Nanobody variants against the bulb-type lectin domain of At1g61610

The binder covers a surface of strands and loops that combines a hydrophobic patch, rich in valines and aromatic residues, with an acidic spot near the end of the chain. The target is the bulb-type lectin domain of the putative G-type lectin S-receptor-like serine/threonine-protein kinase At1g61610 from Arabidopsis thaliana, and the binder is a 122-residue nanobody. All structures and effects on binding described here come from computation, not experiment.

Target sequence: SNSFTRNHTIREGDSLISEDESFELGFFTPKNSTLRYVGIWYKNIEPQTVVWVANREKPLLDHKGALKIADDGNLVIVNGQNETIWSTNVEPESNNTVAVLFKTGDLVLCSDSDRRKWYWES

Starting binder: EVQLLESGGGEVQPGGSLRLSCAASGSTDPILGDSWYRQAPGKQREWVSTILENGVTYYAESVKGRFTISRDNAKNTLYLQMSSLRAEDTAVYYCARKTYSPGSIGSTKRYWGQGTLVTVKP

Modelled complex:
Amino acid sequence: SNSFTRNHTIREGDSLISEDESFELGFFTPKNSTLRYVGIWYKNIEPQTVVWVANREKPLLDHKGALKIADDGNLVIVNGQNETIWSTNVEPESNNTVAVLFKTGDLVLCSDSDRRKWYWES
Amino acid sequence: EVQLLESGGGEVQPGGSLRLSCAASGSTDPILGDSWYRQAPGKQREWVSTILENGVTYYAESVKGRFTISRDNAKNTLYLQMSSLRAEDTAVYYCARKTYSPGSIGSTKRYWGQGTLVTVKP
């Protein structure tokens, strides 16, 4: 799947895959680190080539994080204590939003009712 | 730092054609992708087309079959060939370049041009 709404949560082991299968979004730990991040990388390319990281400034310390759409429609990462550590921090017109991983490698937060209305992009 | 300079905008009759150019200069960071966006008066900026580093191209449904994105790497120039133009295509067109730093995990930057106006007469 290349998208999700607030009815779904992306956790450890889950991923979004762009429609053409060129890019993957999920949880990862960089080489020689114990810290956990949400990022986008080229699918099926070795070594893993990460092109974007969401929570670069505030890593997850374990594997209990989740990527979800919050009640206000923002895309957020929460830790195992349900504390928000990263947010798109925008003001959508409604909380009916969708996160979409495009085949361009961009993650976009947009209106679910009108996907041409973009609120945020990576 | 990348600098982008659009040109080629102007007035055209419905059904006509224009070719936009975007000259890039500056940073030698690897290119993830080059894109065209557009913004009509009173509307949000919308994605039009992308060409990835490997040459694969993508188009918004509204322009598919009418617009062609290309890149001349020797001239470091991005193009958008527009044909079968419609009143709805009237907008300021922006080119954008997304780069990443191979020595810095997931570090990307997006650069924008100043825009070039395309007006399709009613």
């Amino acid at each position: 799947s290349n998208s999700f709404t607030r009815n779904h949560t992306i956790r450890e082991g889950d991923s979004l895959i762009s429609e053409d299968e060129s890019f993957e979004l999920g949880f990862f730990t960089p080489k020689n680190s114990t810290l956990r991040y949400v990022g986008i990388w080229y699918k099926n390319i070795e070594p893993q080539t990460v092109v974007w990281v969401a929570n670069r400034e505030k890593p997850l310390l374990d594997h209990k994080g989740a990527l979800k759409i919050a009640d206000d429609g923002n895309l957020v990462i929460v830790n195992g204590q349900n504390e928000t550590i990263w947010s798109t921090n925008v003001e959508p017109e409604s909380n009916n939003t969708v996160a979409v991983l495009f085949k361009t490698g961009d993650l976009v937060l947009c209106s679910d009712s009108d996907r041409r209305k973009w609120y945020w992009e990576s | 730092e990348v600098q982008l300079l659009e040109s080629g905008g102007g007035e055209v009759q419905p059904g006509g054609s224009l070719r936009l150019s975007c000259a890039a200069s500056g940073s030698t960071d690897p290119i993830l992708g080059d894109s065209w966006y557009r913004q009509a008066p009173g509307k949000q900026r919308e994605w039009v087309s992308t060409i990835l580093e490997n040459g694969v191209t993508y188009y918004a449904e509204s322009v598919k079959g009418r617009f062609t994105i290309s890149r001349d790497n020797a001239k470091n120039t991005l193009y958008l060939q527009m044909s079968s133009l419609r009143a709805e295509d009237t907008a300021v067109y922006y080119c954008a370049r997304k780069t990443y730093s191979p020595g810095s995990i997931g570090s990307t930057k997006r650069y924008w041009g100043q825009g070039t106006l395309v007006t399709v007469k009613p």

Numbering is sequential along each chain and follows no antibody scheme. Substitutions are always in the binder, and each variant is built on the baseline, meaning the best design up to that point.

Variant 1. Y58->F + G106->P. In CDR2, Y58 hydrogen-bonds to target D20 and rests against target K103 and T104, while G106 in CDR3 makes a backbone hydrogen bond to target R56. The pair is predicted to improve binding greatly and enters the baseline. F58 gives up the hydrogen bond but keeps the packing. P106 retains the backbone bond and adds contact with target V50, V51 and V53. Proline probably helps by covering these valines and stiffening the loop, although neither substitution is tested alone.

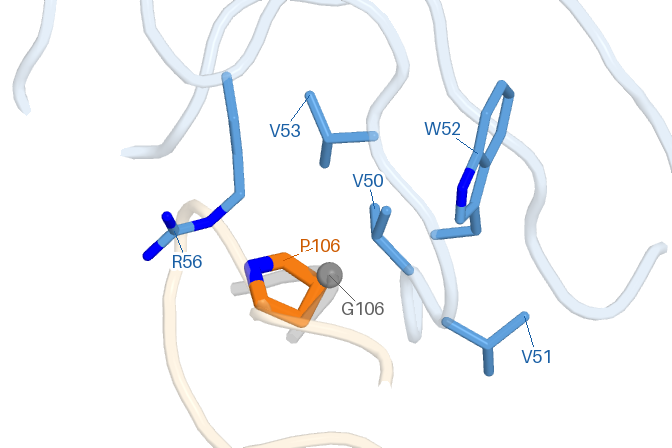
G106->P beside target V50, V51, W52, V53 and R56, with the old residue in gray, the new one in orange and target residues in blue. Here and below, any dashes link polar atoms that lie close in one sampled model; the text counts only contacts that most of the models share.

Variant 2. S107->L. This CDR3 serine only grazes target R56. With leucine, the binder is expected to bind slightly more tightly, and the substitution is carried forward. L107 lies against the arginine, so the small gain may come from a side chain long enough to reach it.

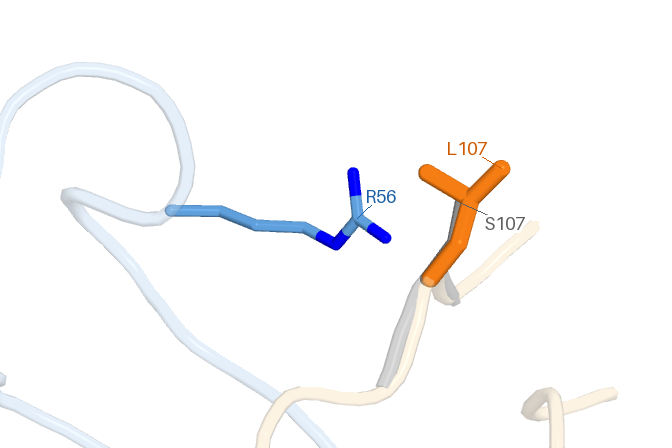
S107->L next to target R56.

Variant 3. R110->H. R110 in CDR3 forms salt bridges with target D106 and E121 and a hydrogen bond to the backbone of target S122. The binder with histidine roughly matches the baseline in predicted binding, and arginine stays. H110 makes only marginal contact with target E121 and S122, but binder R45 and K98 now pair with E121. These other positive side chains may make up for the missing arginine.

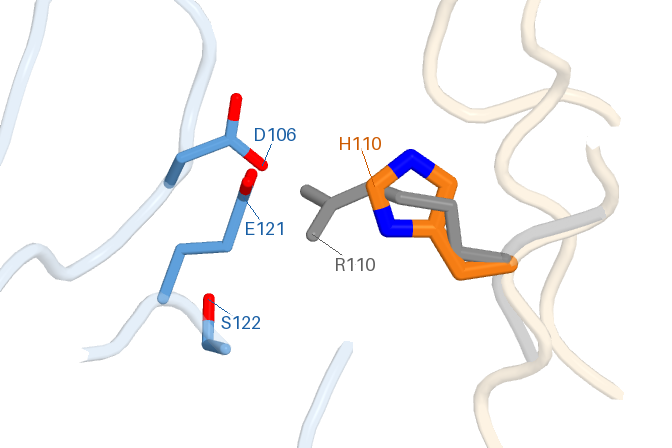
R110->H with target D106, E121 and S122.

Variant 4. S104->P. S104 in CDR3 sits against P30 in a target loop. As a result of the substitution, predicted affinity increases slightly, and P104 joins the baseline. It meets the same target proline. With the partner unchanged, the benefit plausibly comes from the ring holding the CDR3 backbone in a suitable shape.

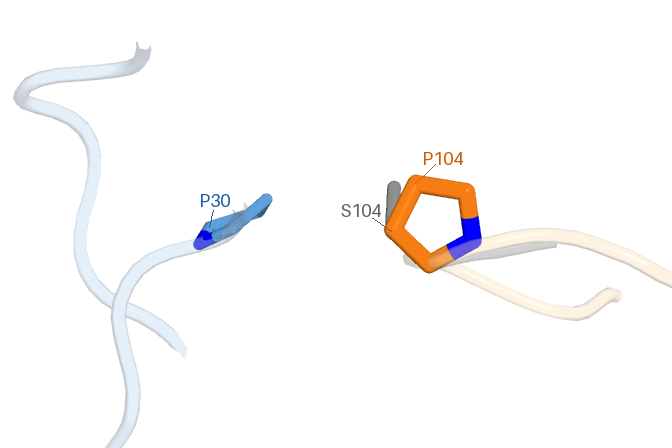
S104->P beside target P30.

Variant 5. I105->L. I105 in CDR3 contacts target P30, Y37, V53 and R56, and its backbone hydrogen-bonds to that arginine. The substitution has essentially no effect on computed binding and is not kept. Leucine trades target P30 for F28 and preserves the rest, which suggests that this largely hydrophobic site accepts either branching pattern.

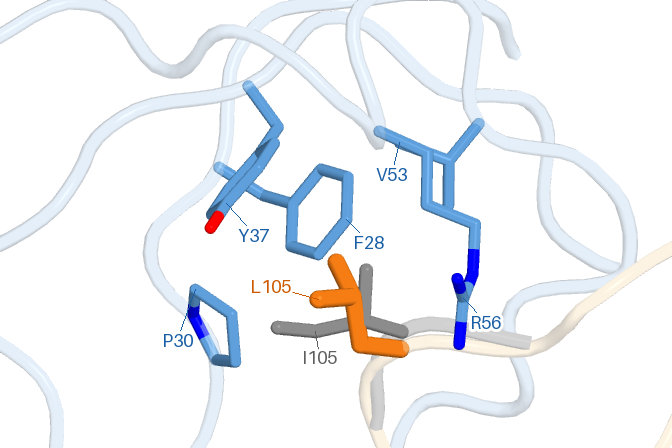
I105->L among target F28, P30, Y37, V53 and R56.

Variant 6. L107->D. The baseline leucine rests on target R56. With aspartate, the binder is expected to bind about as tightly, so leucine remains. D107 also lies against the arginine, but forms no salt bridge despite its opposite charge. Contact seems to matter more here than charge or hydrophobicity.

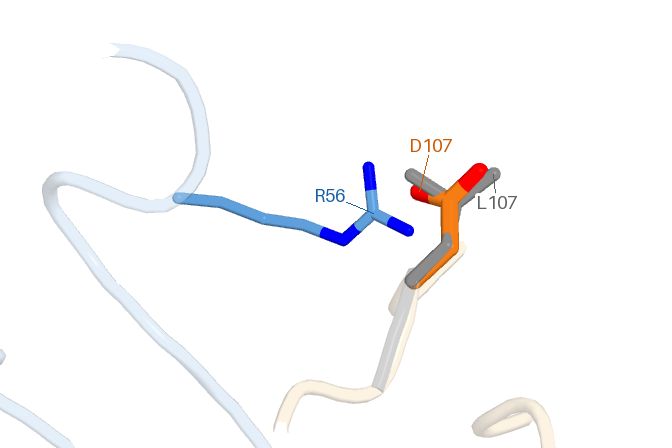
L107->D next to target R56.

Variant 7. F58->H + Y100->I. F58 lies against target K103 and T104, and Y100 in CDR3 against target T49 and V51. The binder with both substitutions is predicted to be about level with the baseline, which is unchanged. H58 keeps the packing and adds a hydrogen bond to the backbone of target K103, while I100 reaches only V51. Binder K98 also loses its hydrogen bonding to target S122. Both positions may be tolerant, or a gain and a loss may cancel.

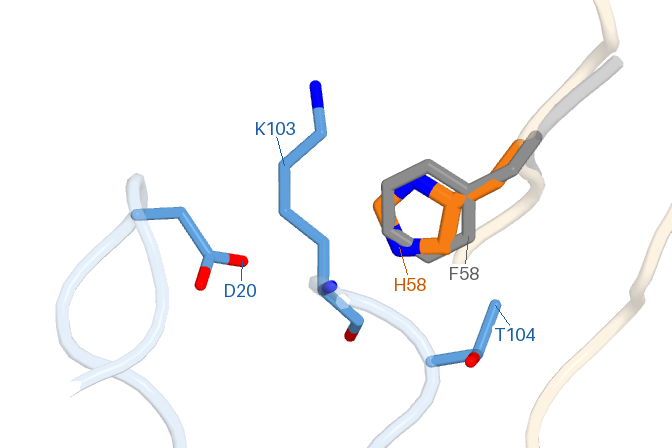
F58->H with target D20, K103 and T104.

Variant 8. L32->M + L52->W. L32 in CDR1 touches target F23 and V51, and L52 in CDR2 touches target F23 and T104. As a result of the pair, modelled affinity decreases sharply, and both leucines stay. M32 keeps its partners and adds target G105. Binder W52 leaves T104 and lies against target S22, F23 and Y42, while binder F58 also loses T104 and binder P104 loses target P30. The bulky tryptophan may be shifting the binder out of place, but its effect cannot be separated from that of methionine.

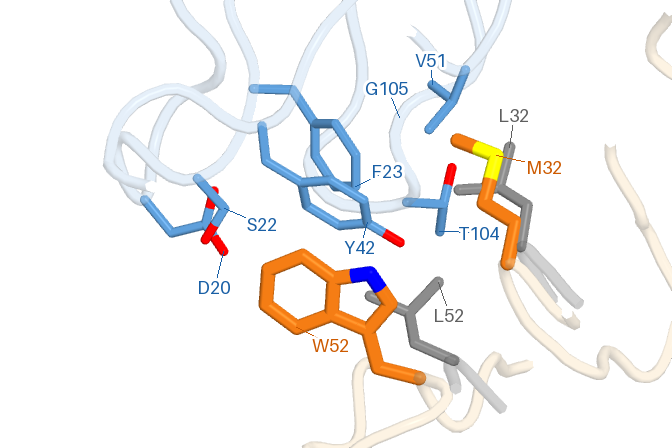
L32->M + L52->W near target S22, F23, Y42, V51, T104 and G105.

Variant 9. P104->V. The binder's proline rests against target P30. Valine is predicted to weaken binding and is not adopted. It still contacts P30, but binder I105 loses target V53, and binder R110 loses its salt bridge to target D106. New contacts from binder R45 and E53 apparently do not compensate. Since serine, valine and proline all reach P30, proline's advantage probably lies in how it constrains the loop.

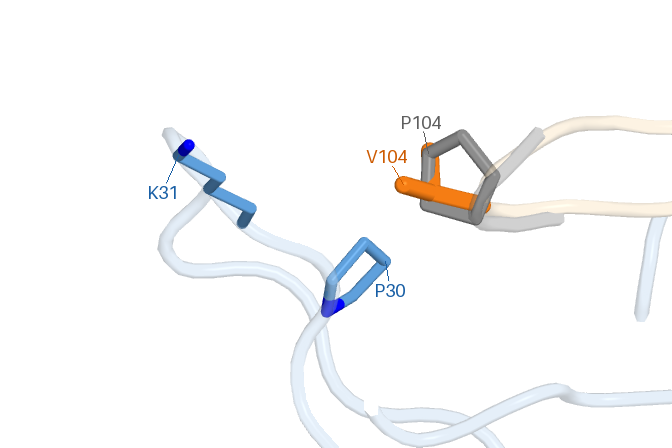
P104->V beside target P30 and K31.

Variant 10. L52->F. L52 fits against target F23 and T104. With phenylalanine, the binder is expected to bind far less tightly, so the baseline keeps leucine. F52 has the same partners, yet in the binder's framework Y37 loses its hydrogen bond and packing with target E121, and Q44 loses its bond to the backbone of target W118. A likely explanation is that an aromatic ring is too large here and displaces the framework. Excess bulk would also fit the result with tryptophan in variant 8.

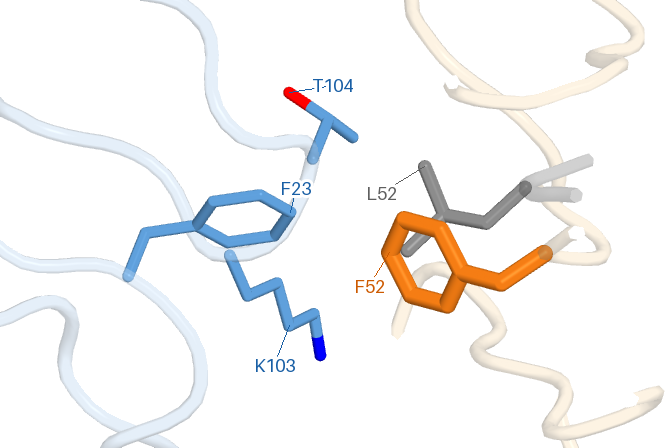
L52->F with target F23, K103 and T104.

Variant 11. K98->Q. K98 in CDR3 forms a salt bridge with target D106 and hydrogen-bonds to the side chain and backbone of target S122. The binder with glutamine is predicted to underperform the baseline by a wide margin, and lysine is retained. Q98 scarcely reaches either partner, and binder K64 ends up near the like charge of target K103. Glutamine is shorter and neutral, so the loss probably reflects a need for a positive charge that extends into the acidic spot.

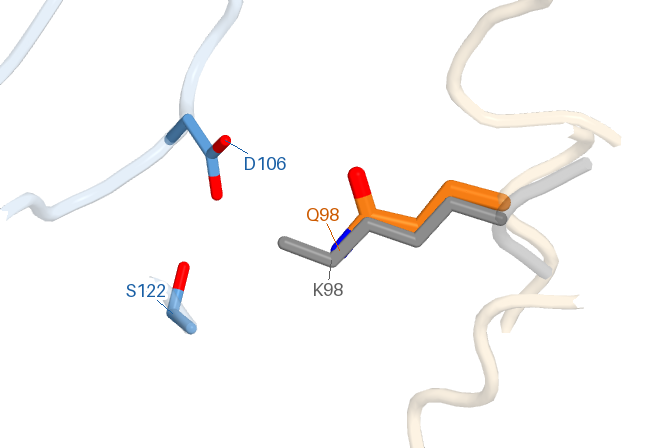
K98->Q with target D106 and S122.

Variant 12. L107->Q. The leucine's partner is target R56. Computed affinity holds about steady after the substitution, and the baseline is unchanged. Q107 leans on the same arginine. The similar results for leucine, aspartate and glutamine suggest that this position gains a little from a side chain larger than serine, with little regard for polarity.

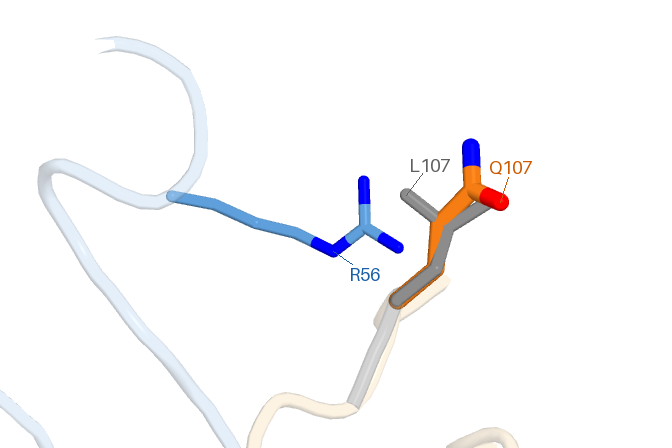
L107->Q next to target R56.

Variant 13. K98->L + P104->S. K98 bonds to target D106 and S122, and P104 contacts target P30. Together the substitutions are predicted to weaken binding severely, and neither is kept. The binder cannot be placed reliably on the target, so contacts offer no explanation. Serine at 104 is only slightly behind proline in variant 4, whereas removing the lysine is very costly in variant 11. By inference, the lost charge is the larger problem.

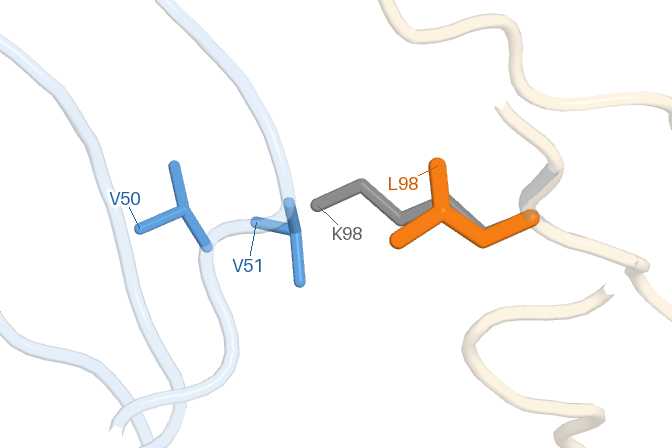
K98->L, with the old binder overlaid on the new pose and target V50 and V51 drawn.

Variant 14. E53->P + Y100->V. E53 in CDR2 has no consistent contact with the target, while Y100 covers target T49 and V51. With both substitutions, the binder is expected to bind about as tightly as before, and neither is carried forward. P53 likewise finds no stable partner, and V100 only brushes V51. Binder L32, P104 and P106 each lose some packing, so the contacts do not explain the even result. Together with variant 7, it suggests that tyrosine is dispensable at 100, though that position is never changed alone.

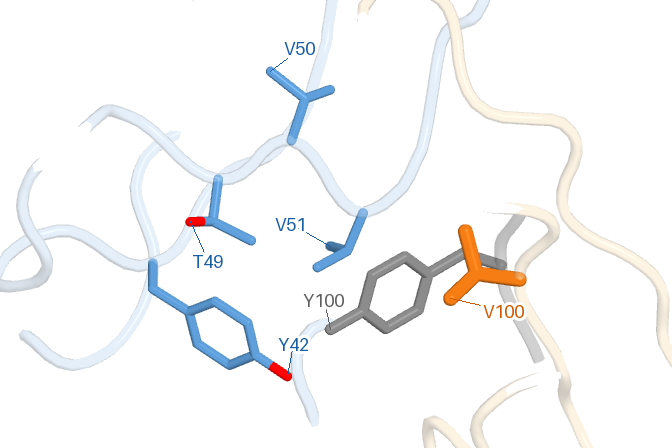
Y100->V near target Y42, T49, V50 and V51.

The best design overall is variant 4, which carries Y58->F + S104->P + G106->P + S107->L. Its predicted binding is far better than that of the starting binder, and its interface is modelled with confidence.

Final sequence: EVQLLESGGGEVQPGGSLRLSCAASGSTDPILGDSWYRQAPGKQREWVSTILENGVTFYAESVKGRFTISRDNAKNTLYLQMSSLRAEDTAVYYCARKTYSPGPIPLTKRYWGQGTLVTVKP

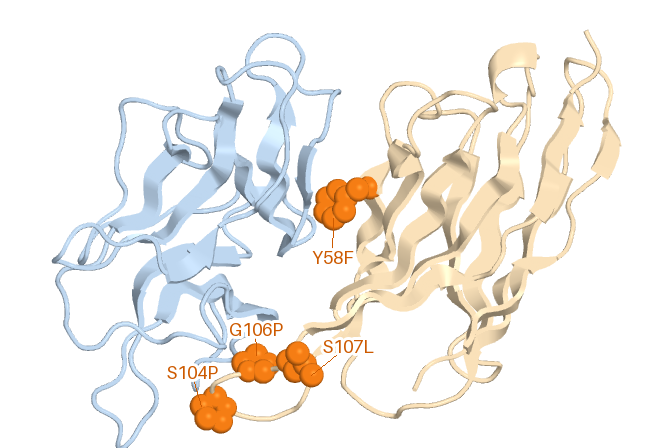
The final complex, with the target in pale blue, the binder in pale orange and the side chains that differ from the start as orange spheres.

The predictions favor a binder whose CDR3 lays a constrained, nonpolar segment across target P30, V50, V51 and V53 while its backbone hydrogen-bonds to target R56. On the binder, that means proline at 104, isoleucine or leucine at 105, and probably proline at 106, whose large gain is seen only together with F58. Leucine, aspartate and glutamine serve about equally at 107.

At the acidic spot, the predictions favor lysine at binder position 98, reaching target D106 and S122. Binder R110 is more replaceable, apparently because other basic residues can take over at target E121. Binder position 52 is best served by leucine against target F23 and T104, leaving framework Y37, Q44 and W47 seated on target E121 and W118. Binder positions 53, 58 and 100 appear more forgiving, on the evidence of paired substitutions only. The changes to avoid are an aromatic ring at 52, a neutral side chain at 98 and, less severely, valine at 104.